# Reviewing a nanobody against a DUF721 domain-containing protein

An isoleucine in a loop of the target offers a binder both a backbone to pair with and a hydrophobic side chain to cover. Beside it lies a helical surface where a methionine sits among charged residues. The target is a DUF721 domain-containing protein from Candidatus Yanofskybacteria.

Target sequence: MFKNTTGFFLRKRKSIEDELSMKLKIDEVFARFVKEEVLKKTDLDYHLSYTINKGIIKIELDNKLIAQEIALKIRILENELRNEGIIFRKLLI

Starting nanobody: QVQLQESGGGLVQAGGSLRLSCAKSGRTFSSNSMGWFRQAPGKEREFVAAISWSGDYTNYADSVKGRFTILRDKGMNTAYLQMNSLEPEDTAVYYCAAIRLLSEYLMYVDFWGQGTQVTVSS

Predicted starting complex, target first:
């Protein structure tokens, strides 16, 4: 227990820091994509959240029109995530 | 700031072996996990192998399991990809990457290498 307790704590902290760093980048990509590919010059309120489970990123949106536009352009969004260095299995909405 | 340089690529006959090396220059990030990716012409870049920053965990794409081995030299901050039993389908530009390895299905690439060509002739 004592020998592995320090190693466990250090690995846990690194895992949390790495997860937060990745989530910040995903947030940035999603915000940029919605602004540039969906809203463009319109000014609509929306709330976007997502979950990640076993490499599957699932988007949840409170605005159906925005969700439909994202679904039509899902491959573009996937490519933007990959270009930013995010490697995942699948993106769902 | 951080730069990754691959070496060891080239032309090899099917069934042959190559060993790729990836040297990190600039600021040293001994806590980075390392990965190898490849991109064949006209295809998307795909994951090949990853090794955790501690060396305790490795993961491989199904297409290379049993043939490829990822290694790292902690003292040199260098990653290697030993490629055995090469097939023509392994032909690609191979990229080294400094990564954050979250699970076998999820990772984030901090820095990409320049790439090295591997060509496997039949």

Every structure and binding effect here is computed, not measured. Numbering runs sequentially along each chain and follows no antibody scheme. Each step mutates the reference, the best nanobody so far, and is compared with it.

## Step 1: Positions 105 and 108

Two CDR3 mutations come together: tyrosine 105 to threonine and tyrosine 108 to valine. Tyr105 rests against target Lys54 and Arg89, and Tyr108 against target Lys25, Gly85 and Ile86. Following these mutations, the nanobody is predicted to bind far more weakly. No reliable pose emerges. Shrinking both side chains probably sacrifices contact surface, though neither can be blamed alone.

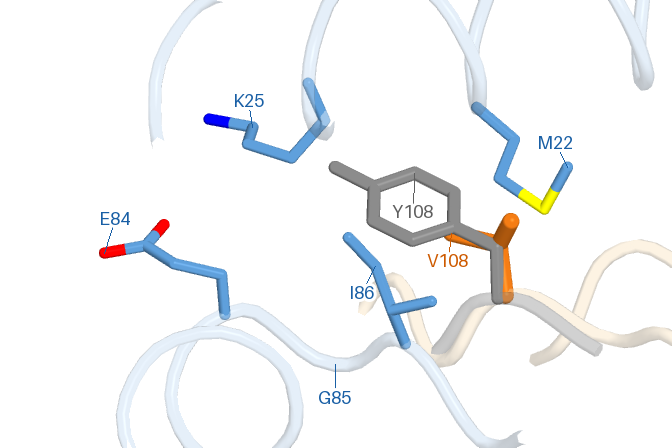
Tyrosine 108 to valine, overlaid on the reference pose, with the old side chain gray, the new one orange and target residues, including Lys25 and Ile86, blue. Only one of the repeated predictions is pictured each time, with dashes for its possible hydrogen bonds; a bond that most other predictions lack is treated as absent in the text.

## Step 2: Position 53

The mutation is tryptophan 53 to arginine, in CDR2, where the ring lies against target Arg11 and Lys14. If it is introduced, binding is expected to weaken. The variant's placement is uncertain, but a positive charge beside two basic residues plausibly brings repulsion.

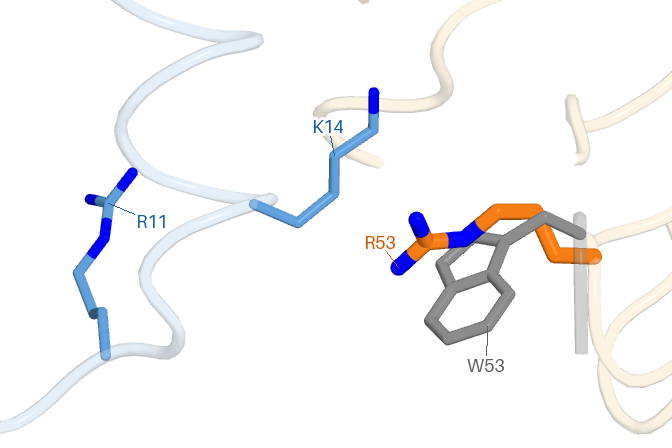
Tryptophan 53 to arginine, beside target Arg11 and Lys14.

## Step 3: Position 100

Arginine 100 to asparagine alters a CDR3 residue that touches target Asp18 and hydrogen-bonds to target Ser21. Computed for this mutation: much weaker binding, with no dependable pose. Asparagine is polar, but probably too short to replace arginine, and it offers the aspartate no opposite charge.

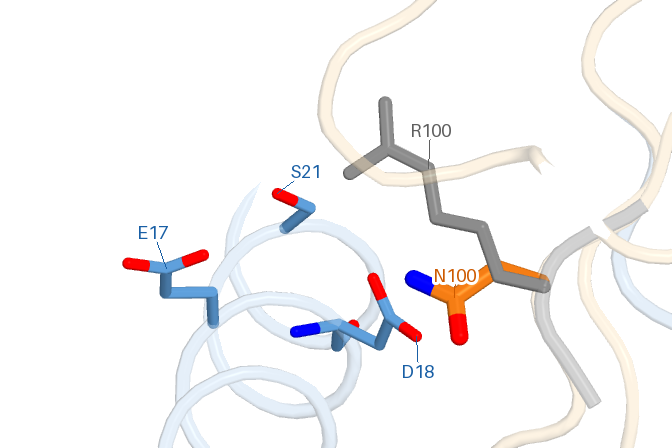
Arginine 100 to asparagine, overlaid on the reference pose near target Asp18 and Ser21.

## Step 4: Positions 102 and 105

This step pairs leucine 102 to glutamate with tyrosine 105 to tryptophan. In CDR3, Leu102 contacts target Asp18, Glu19 and Met22, while Tyr105 meets target Lys54 and Arg89. Here is the call: predicted binding is sharply down. The complex cannot be placed reliably. Glutamate beside two target acids is a likely cause, although the pair does not isolate it.

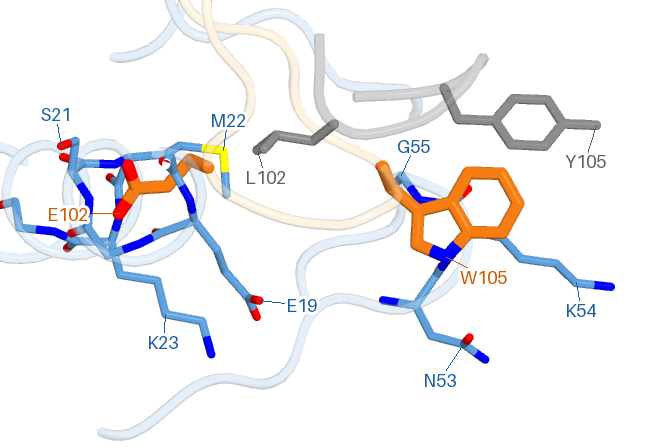
Leucine 102 to glutamate and tyrosine 105 to tryptophan, overlaid on the reference pose near target Asp18, Glu19, Met22 and Lys54.

## Step 5: Position 108

Tyrosine 108 to leucine replaces the ring lying against target Lys25, Gly85 and Ile86. Following this mutation, the nanobody is predicted to bind far more strongly, and it becomes the reference.

Leu108 touches target Met22 and Ile86. Binder Val109 gains contact with target Ile87, while binder Ser31 loses its backbone hydrogen bond to target Lys14. Leucine seems to fit this hydrophobic patch better than the bulkier, more polar tyrosine. The valine of step 1 may lack the reach, but its companion mutation leaves that open.

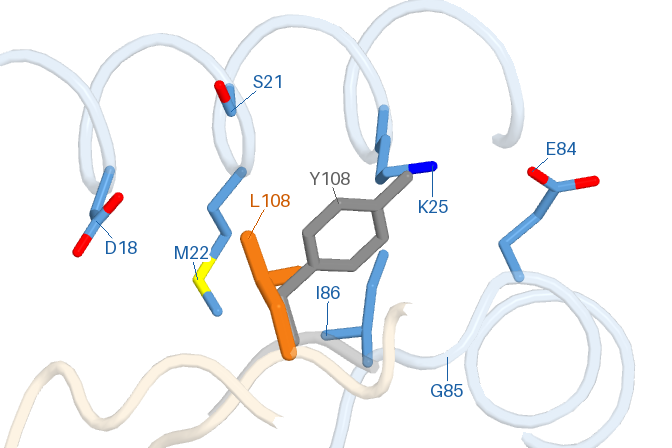
Tyrosine 108 to leucine, among target Met22, Lys25, Gly85 and Ile86.

## Step 6: Positions 100 and 105

Arginine 100 to leucine accompanies tyrosine 105 to tryptophan. In the reference, Arg100 forms a salt bridge with target Asp18 and a hydrogen bond with Ser21; Tyr105 still meets target Lys54 and Arg89. If both are introduced, binding is expected to weaken greatly. No trustworthy pose results. Leucine can make neither of arginine's polar bonds, which may explain the loss.

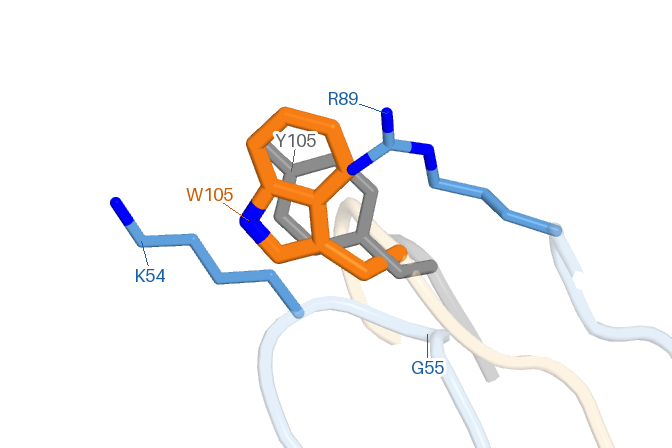
Tyrosine 105 to tryptophan, near target Lys54, Gly55 and Arg89.

## Step 7: Positions 54 and 107

The mutations are serine 54 to aspartate and methionine 107 to glutamine. Ser54, in CDR2, has no lasting target contact. Met107, in CDR3, lies against target Ile87, and their backbones hydrogen-bond. Computed for the pair: much weaker binding, without a settled pose. A polar amide may cover isoleucine poorly, but this step cannot separate the two mutations.

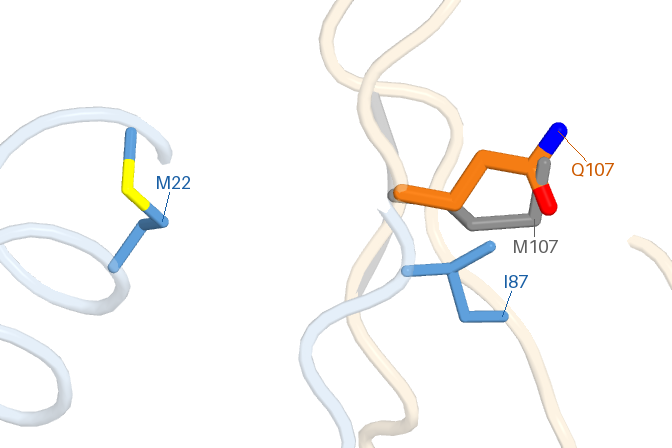
Methionine 107 to glutamine, with target Met22 and Ile87.

## Step 8: Positions 54 and 105

Serine 54 to aspartate now joins tyrosine 105 to tryptophan. The serine has no steady partner, and the tyrosine leans on target Lys54 and Arg89. The call for this pair: predicted binding is up. Both mutations join Leu108 in the reference.

Asp54 forms a salt bridge with target Arg11, and Trp105 keeps the tyrosine's partners. Binder Trp53 also picks up target Arg11, and binder Leu108 target Gly85. Charge pairing and a broader ring against long basic side chains could each contribute. Both mutations were present in earlier losses, which points suspicion at their companions there.

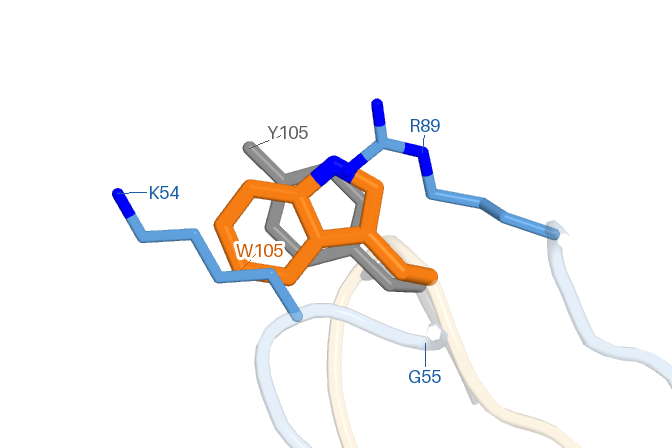
Tyrosine 105 to tryptophan, beside target Lys54, Gly55 and Arg89.

## Step 9: Positions 32 and 53

Asparagine 32 to tyrosine comes with tryptophan 53 to arginine. Asn32, in CDR1, makes no consistent contact, whereas Trp53 covers target Arg11 and Lys14. Following these mutations, modelled binding is weaker. Tyr32 finds no steady partner either, and Arg53 only grazes target Lys14. Together with step 2, this suggests that replacing the tryptophan is the main cost.

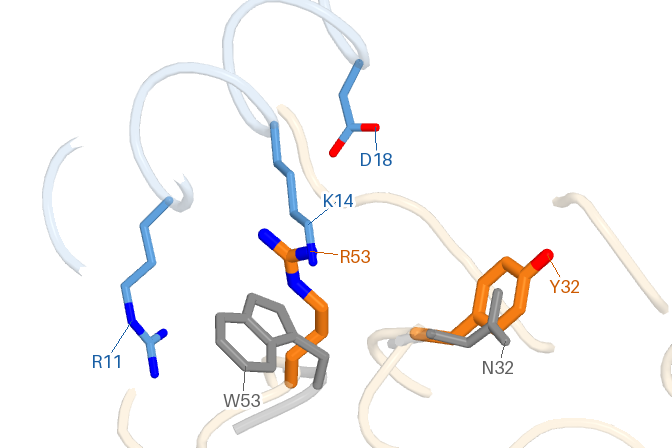
Asparagine 32 to tyrosine and tryptophan 53 to arginine, with target Arg11, Lys14 and Asp18.

## Step 10: Position 31

Serine 31 to asparagine changes a CDR1 residue that just brushes target Lys14. If it is introduced, binding is expected to stay about the same, so the reference keeps serine. Asn31 makes the same faint contact, consistent with a peripheral position that accepts either neutral polar side chain.

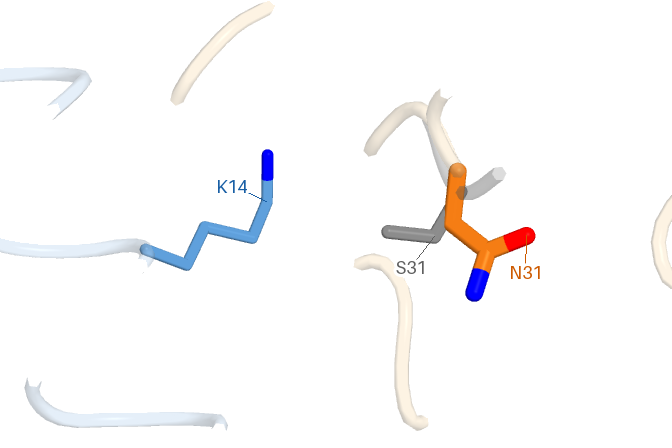
Serine 31 to asparagine, near target Lys14.

## Step 11: Positions 53 and 100

Tryptophan 53 to arginine is combined with arginine 100 to leucine. Trp53 contacts target Arg11 and Lys14, and Arg100 bonds to target Asp18 and Ser21. Computed for this combination: far weaker binding. No pose is convincing, plausibly because two holds on the helical surface are disturbed at once.

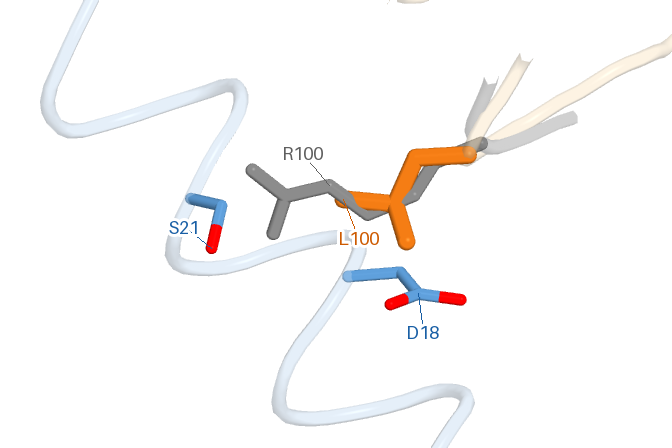
Arginine 100 to leucine, near target Asp18 and Ser21.

## Step 12: Position 100

Arginine 100 to leucine now stands alone, at the residue that bonds to target Asp18 and Ser21. Here is the call: predicted binding is steeply down.

Leu100 still touches target Asp18, as binder Leu101 now does, but the salt bridge and hydrogen bond disappear. Binder Leu102 loses target Glu19 and Met22, and binder Val109 no longer rests against target Gly85. Arginine's polar bonds therefore appear to help seat the wider CDR3 loop. This mutation could by itself account for steps 6 and 11.

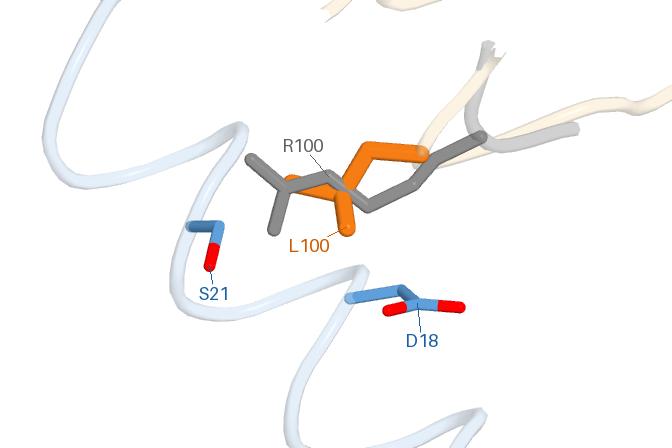
Arginine 100 to leucine, with target Asp18 and Ser21.

## Step 13: Position 31

Serine 31 to aspartate puts a charge where the nanobody lightly touches target Lys14. Following this mutation, the nanobody is predicted to bind more weakly. Asp31 forms a salt bridge with target Arg11, the pose shifts, and binder Leu102 gains target Asp18. These added contacts do not explain the decline. Possibly Asp31 competes with binder Asp54 for the same arginine.

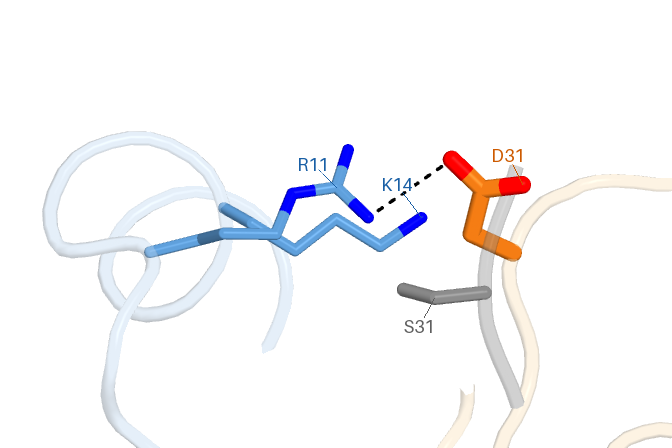
Serine 31 to aspartate, beside target Arg11 and Lys14.

## Step 14: Position 107

Methionine 107 to glutamine, made alone, changes the residue that covers target Ile87 and pairs with its backbone. If it is introduced, binding is expected to weaken. Gln107 keeps both interactions, while binder Leu108 gains target Ser21 and binder Trp53 loses target Arg11. Since the local contacts persist, the likely cost is a polar amide sitting against a hydrophobic side chain.

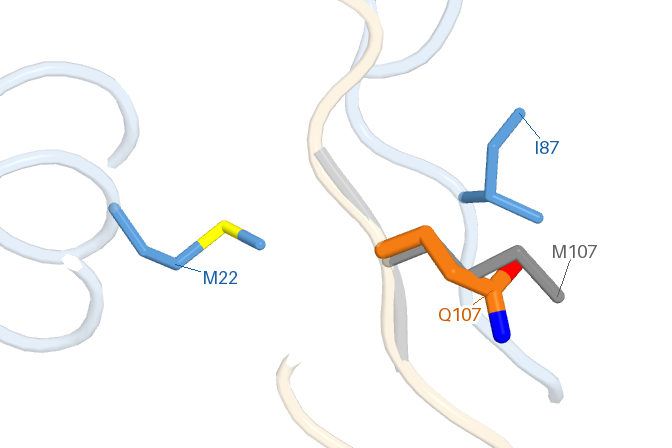
Methionine 107 to glutamine, near target Met22 and Ile87.

## Step 15: Position 107

Methionine 107 to isoleucine puts a branched side chain at the same contact with target Ile87. Computed for this mutation: essentially unaltered binding, and the reference retains methionine. Ile107 preserves the packing and backbone bond; binder Leu102 gains target Asp18, and binder Leu108 loses target Gly85. Set beside glutamine, this suggests that hydrophobicity matters more here than exact shape.

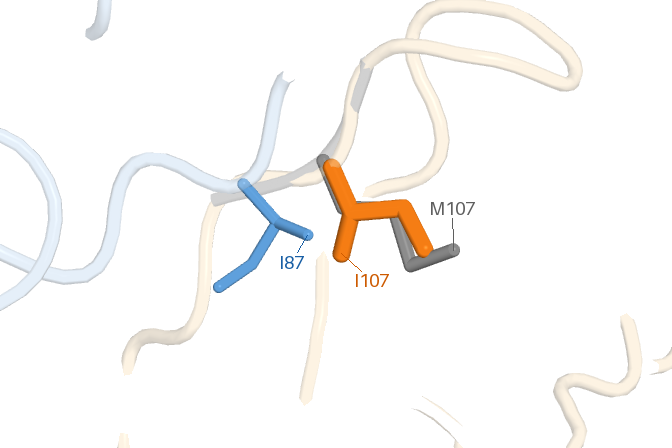
Methionine 107 to isoleucine, beside target Ile87.

## Step 16: Positions 100 and 107

Arginine 100 to leucine and methionine 107 to glutamine alter, respectively, the partner of target Asp18 and Ser21 and the partner of target Ile87. The call for the pair: predicted binding is far down, with no credible pose. Each is unfavorable alone, and together they probably loosen CDR3 from both helix and loop.

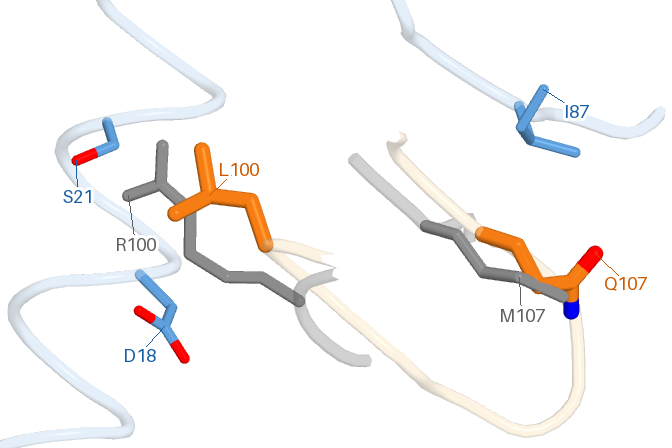
Arginine 100 to leucine and methionine 107 to glutamine, overlaid on the reference pose with target Asp18, Ser21 and Ile87.

## Step 17: Positions 53 and 107

Tryptophan 53 to arginine is paired with methionine 107 to glutamine. Trp53 lies on target Arg11 and Lys14, and Met107 on target Ile87. Following both mutations, modelled binding is much weaker, and the pose is unresolved. The drop exceeds that of either single mutation, suggesting that penalties in CDR2 and CDR3 accumulate.

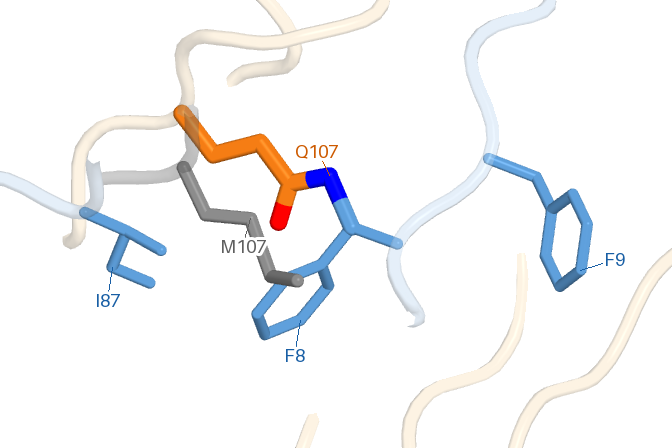
Methionine 107 to glutamine, with target Phe8, Phe9 and Ile87.

## Step 18: Position 106

Leucine 106 to asparagine changes a CDR3 residue nestled among target Met22, Ile52 and Phe88. If it is introduced, binding is expected to weaken severely. No reliable complex emerges. Asparagine is close to leucine in size, so the likely problem is polarity: these hydrophobic side chains offer an amide little to bond with.

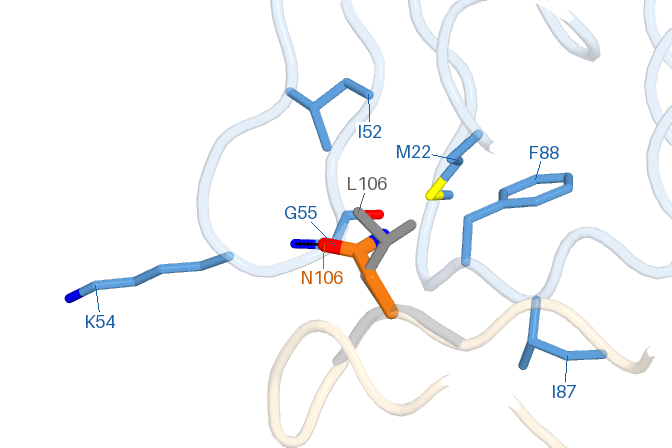
Leucine 106 to asparagine, among target Met22, Ile52 and Phe88.

## The final design and what the target favors

The best design is the reference from step 8: QVQLQESGGGLVQAGGSLRLSCAKSGRTFSSNSMGWFRQAPGKEREFVAAISWDGDYTNYADSVKGRFTILRDKGMNTAYLQMNSLEPEDTAVYYCAAIRLLSEWLMLVDFWGQGTQVTVSS

It carries tyrosine 108 to leucine, serine 54 to aspartate and tyrosine 105 to tryptophan. Its predicted binding is far better than the starting nanobody's, with moderate confidence in the modelled interface.

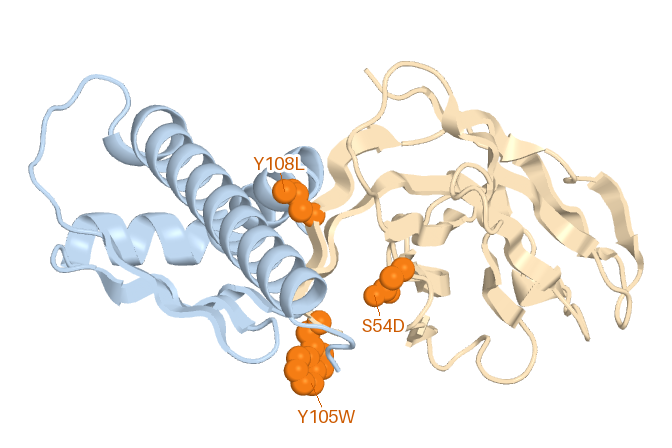
The final complex, with the target pale blue, the nanobody pale orange and its Asp54, Trp105 and Leu108 side chains as orange spheres.

The predictions favor a hydrophobic CDR3 core: Leu106 against target Met22, Ile52 and Phe88, methionine or isoleucine at 107 over target Ile87, and Leu108, which in the final model meets target Lys25, Gly85 and Ile86. The backbones of binder residues 107 and 109 pair with target Ile87 and Gly85, and framework Phe37 also covers that isoleucine.

Around this core, they favor Arg100 for target Asp18 and Ser21, and Trp53 against target Arg11 and Lys14. Asp54 near target Arg11 and Trp105 on target Lys54 and Arg89 are supported only as a pair.

They disfavor polar amides at binder positions 106 and 107, shorter neutral residues at 100, arginine at 53 and, less certainly, an acid at 102. Aspartate at 31 is also best avoided, since predicted binding falls despite its new salt bridge.